The starting design is an 86-residue minibinder with no reliably predicted position on its target, a sequence from intraflagellar transport protein 122 homolog. All structures and binding outcomes here are computed, and none has been measured.

Target: MRAVKLWVDNVRDKDQNPQCIYDLAFHPEGKLLIVTAGSRVLVYDSSDGRVQQTLKGHRDLVYCLSYTRDGSRFASGGADKTVIIWDAESGEGVLKYTHNDSIQCLAYSPVSQLLLSCTSSDIG

Starting binder: MSAAIERAVDEAVEEIEASPDAEGGRTRRVRDEDGRRSVIKDPVRRIGEGRIKPAVIVSPADPSAPVPSQVLMWLLEPDDGDDDDQ

This is the structural model for those sequences.
Amino acid sequence: MRAVKLWVDNVRDKDQNPQCIYDLAFHPEGKLLIVTAGSRVLVYDSSDGRVQQTLKGHRDLVYCLSYTRDGSRFASGGADKTVIIWDAESGEGVLKYTHNDSIQCLAYSPVSQLLLSCTSSDIG
Amino acid sequence: MSAAIERAVDEAVEEIEASPDAEGGRTRRVRDEDGRRSVIKDPVRRIGEGRIKPAVIVSPADPSAPVPSQVLMWLLEPDDGDDDDQ
């Protein structure tokens, strides 16, 4: 078995400079890929690399992404100290939470519908 | 393309070959000799019968840059010695 490049995309900011990517996540069925891109979240078609949606709502860098187990929603969080819950089908932000510090990671609980978020002083 | 990323892709292929029914979207974090970070997500699902599994690698658009800005999608194919044509 070997790996063959299927597609590539160069992520850029509004000034056409390379945009740092901090996290990415597959939809559970694999048809979509979400990727952090500055204050945006890009939704890719996994098969051809087209950006289907650009999700705007964060005011600063997005650091982390998590899908629900069934893929109906995902969460994003980052430097603006907010967590946004998105509807995966429509791409609309359905909830927004503000914390006291930057969001370093997210994980959905499959049992309790809880979203674990963490903040840390230690990422190097 | 970084040699560290190529080694990590080869390792991912070896693990998939060793456990072809293990699907889970495992995450591998790769750091090359310049300190650049990349993330490899293991395949989600086979596309077609056991042939195609996408893997995602994030790498810099400029290989000399210290931060990743490029999304690469890899397709995993059988080797040519496992030819299912005629």

## Round 1: Val71Glu and Leu75Val

This form of the binder is predicted to grip the target less tightly than the start. The substitutions add a charge to the binder's fourth strand and shorten one of its nonpolar side chains. Neither design docks convincingly, so contacts cannot explain the decline.

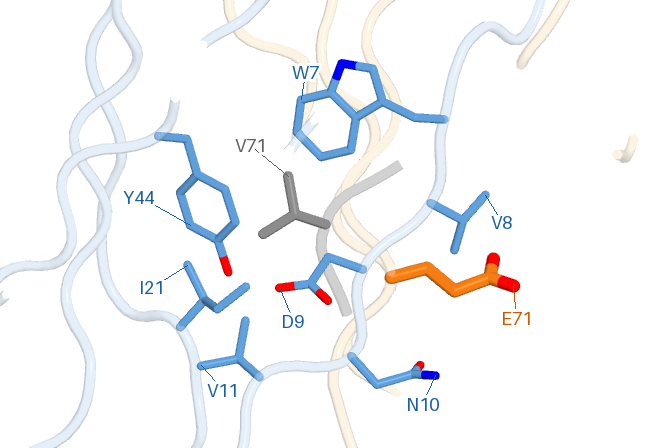
Val71Glu near target Trp7, Val11 and Tyr44, with the old side chain gray, the new one orange and target residues blue. Dashes in these pictures mark polar contacts in a single prediction; the text follows the consensus of the predictions, so the two can differ.

## Round 2: Val71Ala and Asp79Asn

Predicted binding moves downward with this pair. Alanine trims the same strand position, while asparagine removes a loop charge. The binder's placement stays uncertain, and neither substitution can be singled out.

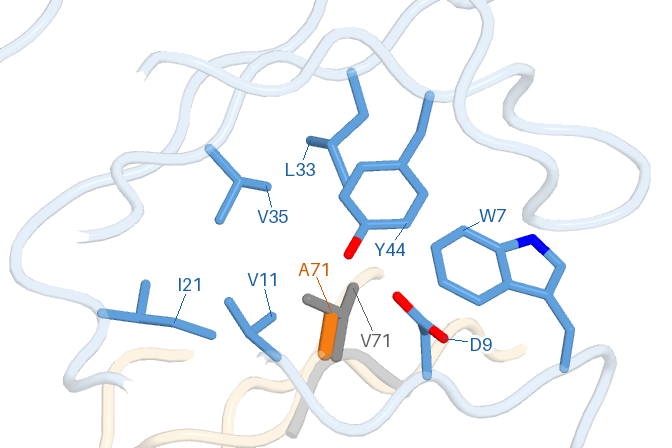
Val71Ala with target Trp7, Val35 and Tyr44.

## Round 3: Lys41Arg

Incorporating Lys41Arg is expected to leave affinity about the same. The binder does now settle on the target, with Arg41, in its second strand, forming a salt bridge to target Asp23 and resting against Leu24. That brings no clear gain, so the start remains the best design so far.

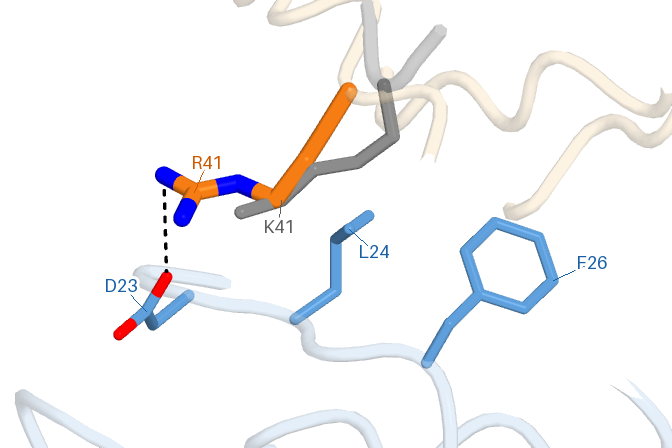
Lys41Arg with target Asp23, Leu24 and Phe26.

## Round 4: Lys41Ile and Gln70Trp

Modelled binding worsens with these substitutions. Both replace polar strand residues with hydrophobic ones, but no dependable interface emerges to show which matters.

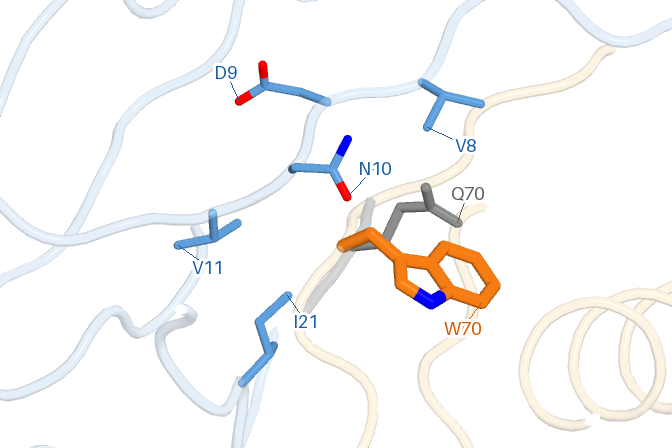
Gln70Trp with target Val8, Asp9 and Asn10.

## Round 5: Arg29Ser

With Arg29Ser, the binder is predicted to hold the target about as firmly. Removing this charge from the first strand leaves the docking unresolved, and the start is retained.

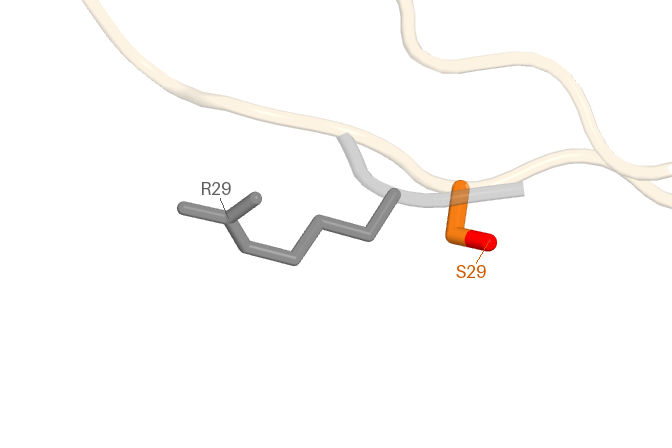
Arg29Ser, with no target residue near enough to draw.

## Round 6: Val67Gly and Leu72Ile

The prediction for this pair is better binding. The previously unplaced binder now has a defined position, with loop residue Gly67 grazing target Pro18 and fourth-strand Ile72 lying against target Lys5 and Val8.

Isoleucine branches close to the backbone, which suits a strand, and glycine may let the loop turn more easily. Either could be responsible, and both are carried forward.

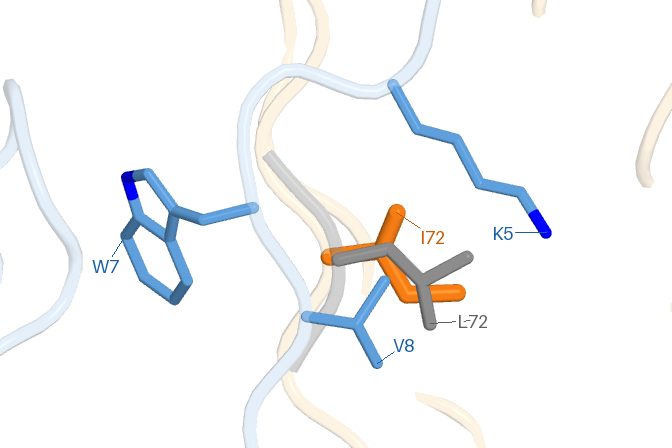
Leu72Ile with target Lys5, Trp7 and Val8.

## Round 7: Gln70Asn and Ile72Thr

This form is predicted to grip less tightly than the best design so far, from round 6. Asn70 keeps glutamine's contact with target Val8 and hydrogen bond to Asn10, and Thr72 still meets Lys5 and Val8.

Binder Ser69 trades a hydrogen bond to target Gln19 for bonding with Asn10, and binder Ala55 leaves target Leu33. Smaller, polar threonine may cover Val8 less well, though its effect is not isolated.

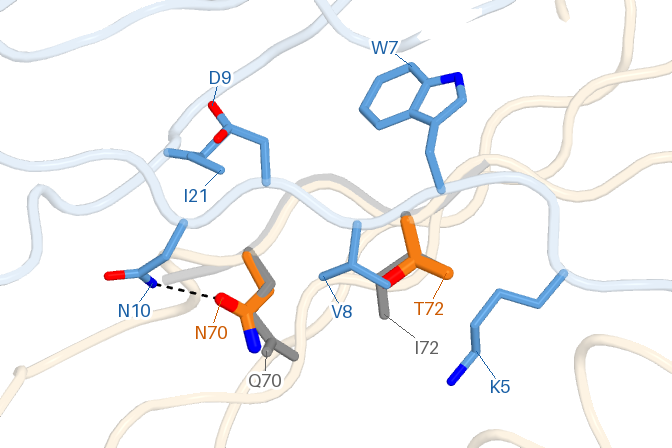
Gln70Asn and Ile72Thr with target Lys5, Val8 and Asn10.

## Round 8: Lys41Met and Arg45Ile

The predicted direction for binding is downward. Beforehand, binder Lys41 lies against target Leu24 and binder Arg45 against target Glu29. Afterwards the binder cannot be placed reliably. Removing positive charges near the target's acidic Asp23 and Glu29 is a plausible cause.

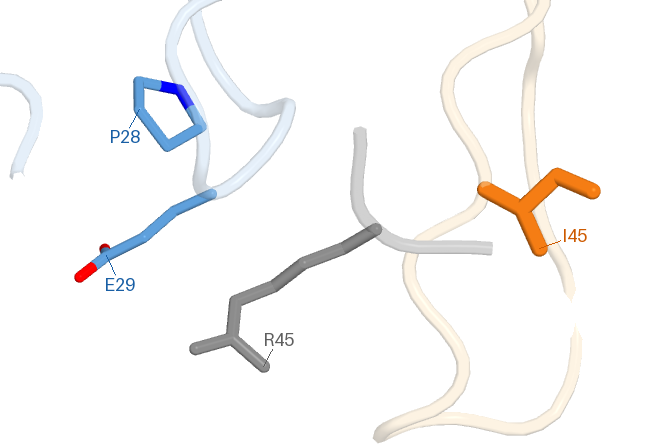
Arg45Ile, overlaid on the earlier design's pose, with target Pro28 and Glu29.

## Round 9: Pro43Ala and Asp80Leu

Incorporating these substitutions is expected to reduce affinity. Second-strand Ala43 touches target Phe26 as proline does, perhaps with less surface, while loop position 80 has no lasting contact in either form. Binder Pro68 gains a backbone hydrogen bond with target Ile21, and binder Ser69 loses its bond to Gln19. The contacts leave the cause unclear.

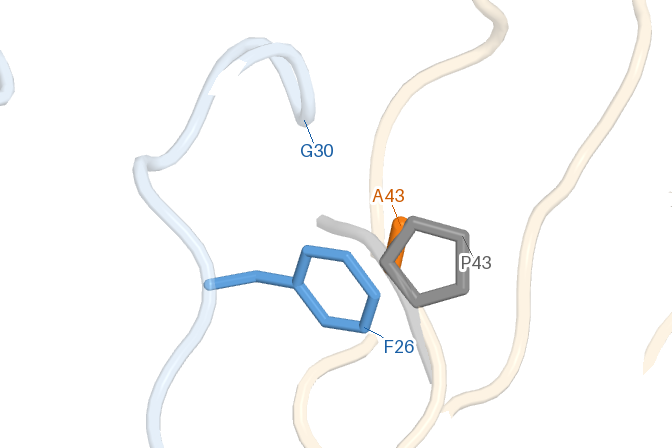
Pro43Ala with target Phe26 and Gly30.

## Round 10: Trp74Phe and Leu76Phe

Computed binding worsens with this fourth-strand pair. The partners are unchanged: target Ala3, Val4 and Lys5 for position 74, and Met1 and Ala3 for position 76. Binder Pro68 and Ser69 show the same exchange of hydrogen bonds as in round 9. These contacts do not reveal which phenylalanine is costly.

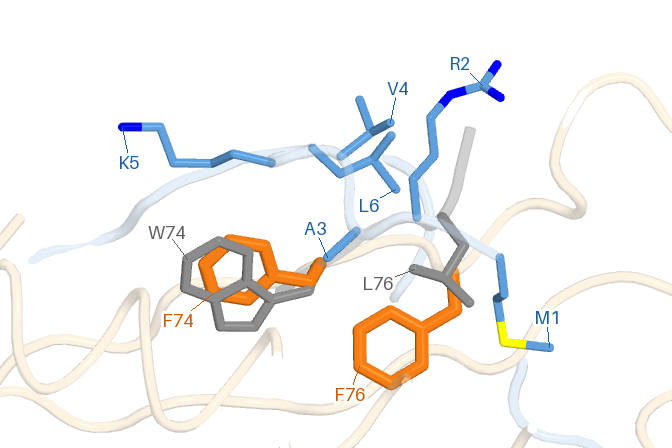
Trp74Phe and Leu76Phe along target Met1 to Leu6.

## Round 11: Glu23Pro and Ala55Leu

With these substitutions, the binder is predicted to hold less firmly. Proline removes the salt bridge between binder loop residue Glu23 and target Arg69. In the third strand, Ala55 contacts target Phe26 and Leu33, whereas Leu55 contacts Leu24 and Leu33. The exchange at Pro68 and Ser69 recurs. Either the lost charge pair or crowding by leucine could account for the result.

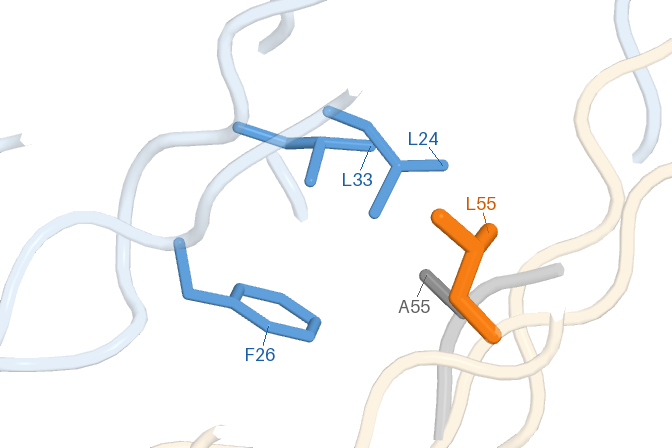
Ala55Leu with target Leu24, Phe26 and Leu33.

## Round 12: Arg51Lys and Glu77Asn

The model points to worse binding here. Third-strand position 51 makes no persistent contact either way. Binder Glu77 forms a backbone hydrogen bond with target Arg2, but Asn77 only brushes that residue, suggesting that the end of the fourth strand loosens. The Pro68 and Ser69 exchange appears again.

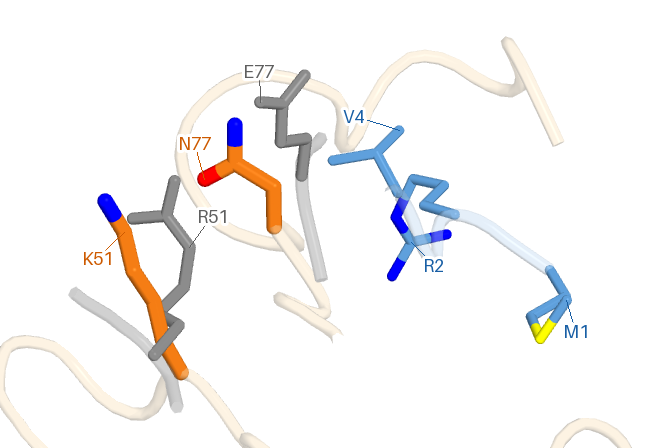
Glu77Asn and Arg51Lys with target Met1, Arg2 and Val4.

## Round 13: Trp74Phe

The Trp74Phe form is predicted to grip more tightly. The smaller ring keeps tryptophan's contacts with target Ala3, Val4 and Lys5. Elsewhere, binder Glu17 reaches target Arg2, and binder Lys41 gains a hydrogen bond to the backbone of target Tyr22. Phenylalanine may let the binder seat more closely, and it is carried forward.

Round 10 differs from this design only by Leu76Phe, which marks that substitution as the liability there.

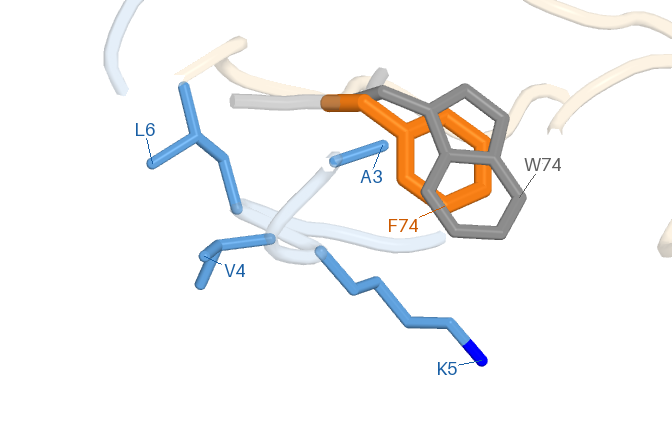
Trp74Phe with target Ala3, Val4 and Lys5.

## Round 14: Ile72Arg

Predicted binding goes sharply downward from the round 13 design. Ile72 sits against target Lys5 and Val8, while with Arg72 the binder has no credible placement. Arginine probably suffers both from repulsion by Lys5 and from a poor match to nonpolar Val8.

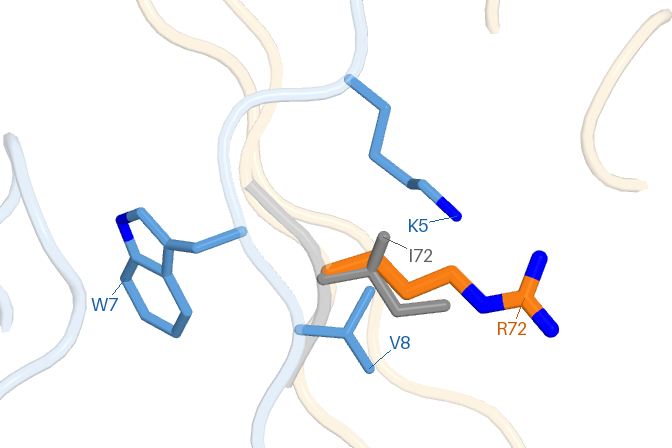
Ile72Arg with target Lys5, Trp7 and Val8.

## Round 15: Pro43Val and Arg45Tyr

Incorporating this pair is expected to boost affinity greatly. Val43 keeps proline's contacts with target Leu24 and Phe26. Where Arg45 touches target Phe26, Pro28 and Gly30, Tyr45 lies against Phe26, Glu29 and Gly30 and hydrogen-bonds to the Glu29 backbone. Binder Glu17 loses contact with target Arg2 and Ala3, and binder Pro20 with target Met1.

Valine suits a strand better than proline, and tyrosine offers both an aromatic face and a hydroxyl. Their contributions cannot be separated, and both are kept.

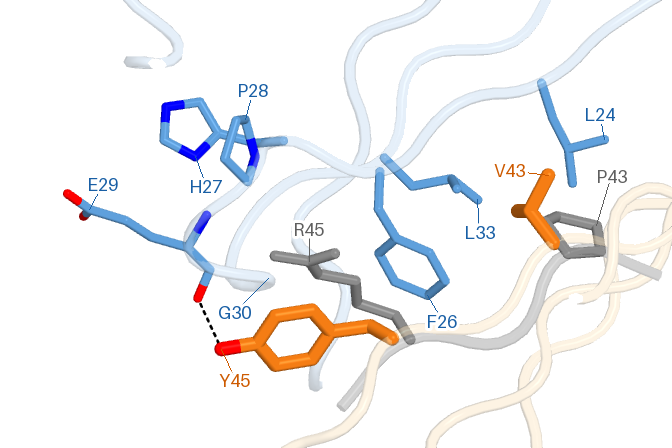
Pro43Val and Arg45Tyr with target Leu24, Phe26, Glu29 and Gly30.

## Round 16: Val43Ile and Gly67Ser

Modelled binding holds about level with these substitutions. Ile43 adds target Ala25 to valine's contacts, and Ser67 skims target Pro18 just as glycine does. The extra contact brings no evident benefit, and neither substitution is adopted.

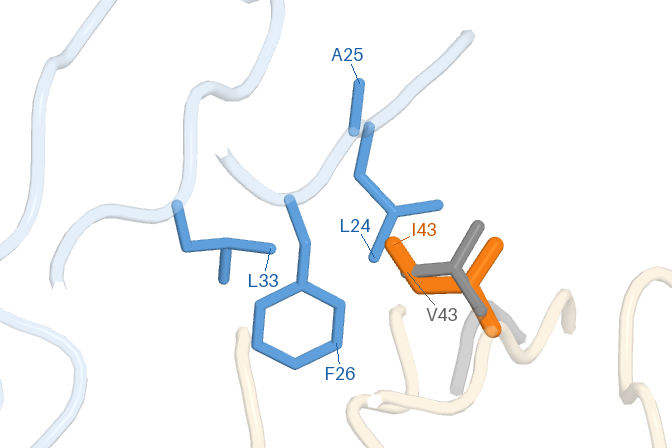
Val43Ile with target Leu24, Ala25 and Phe26.

## What the target wants

The best design overall comes from round 15 and carries Pro43Val, Arg45Tyr, Val67Gly, Leu72Ile and Trp74Phe. It has a confidently modelled interface and is predicted to bind far better than the start.

Final binder: MSAAIERAVDEAVEEIEASPDAEGGRTRRVRDEDGRRSVIKDVVYRIGEGRIKPAVIVSPADPSAPGPSQVIMFLLEPDDGDDDDQ

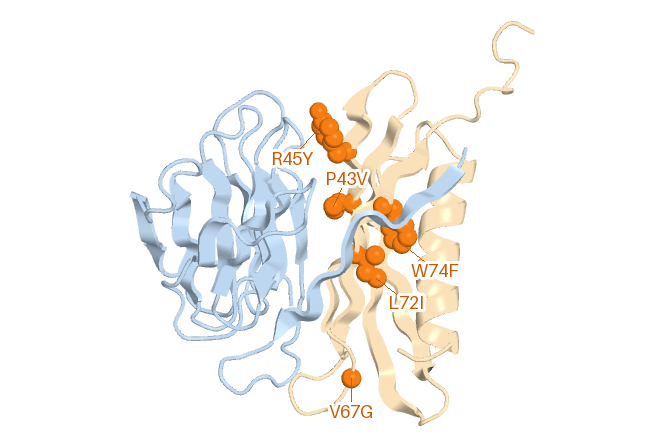
The final complex, with the target pale blue, the binder pale orange and side chains that differ from the start as orange spheres.

The predictions favor a binder that pairs its fourth strand with the target's N-terminal stretch, through backbone hydrogen bonds from Ser69, Val71, Met73, Leu75 and Glu77. Nonpolar side chains reinforce the pairing: Val71 against target Trp7, Val35 and Tyr44, and Met73 against Leu6, Trp7, Phe26 and Leu33. Isoleucine is favored at binder position 72, phenylalanine over tryptophan at 74, and leucine over phenylalanine at 76.

Around target Leu24 and Phe26, the predictions favor valine or isoleucine at binder position 43 together with tyrosine at 45. Binder Ala55 and Ile57 add nonpolar contact, and Lys41 supplies a positive charge for target Asp23.

The clearest thing to avoid is arginine at binder position 72. Shrinking Val71, removing the charge at 41, enlarging Ala55 and replacing Glu77 also look unfavorable, although each appears only alongside another substitution.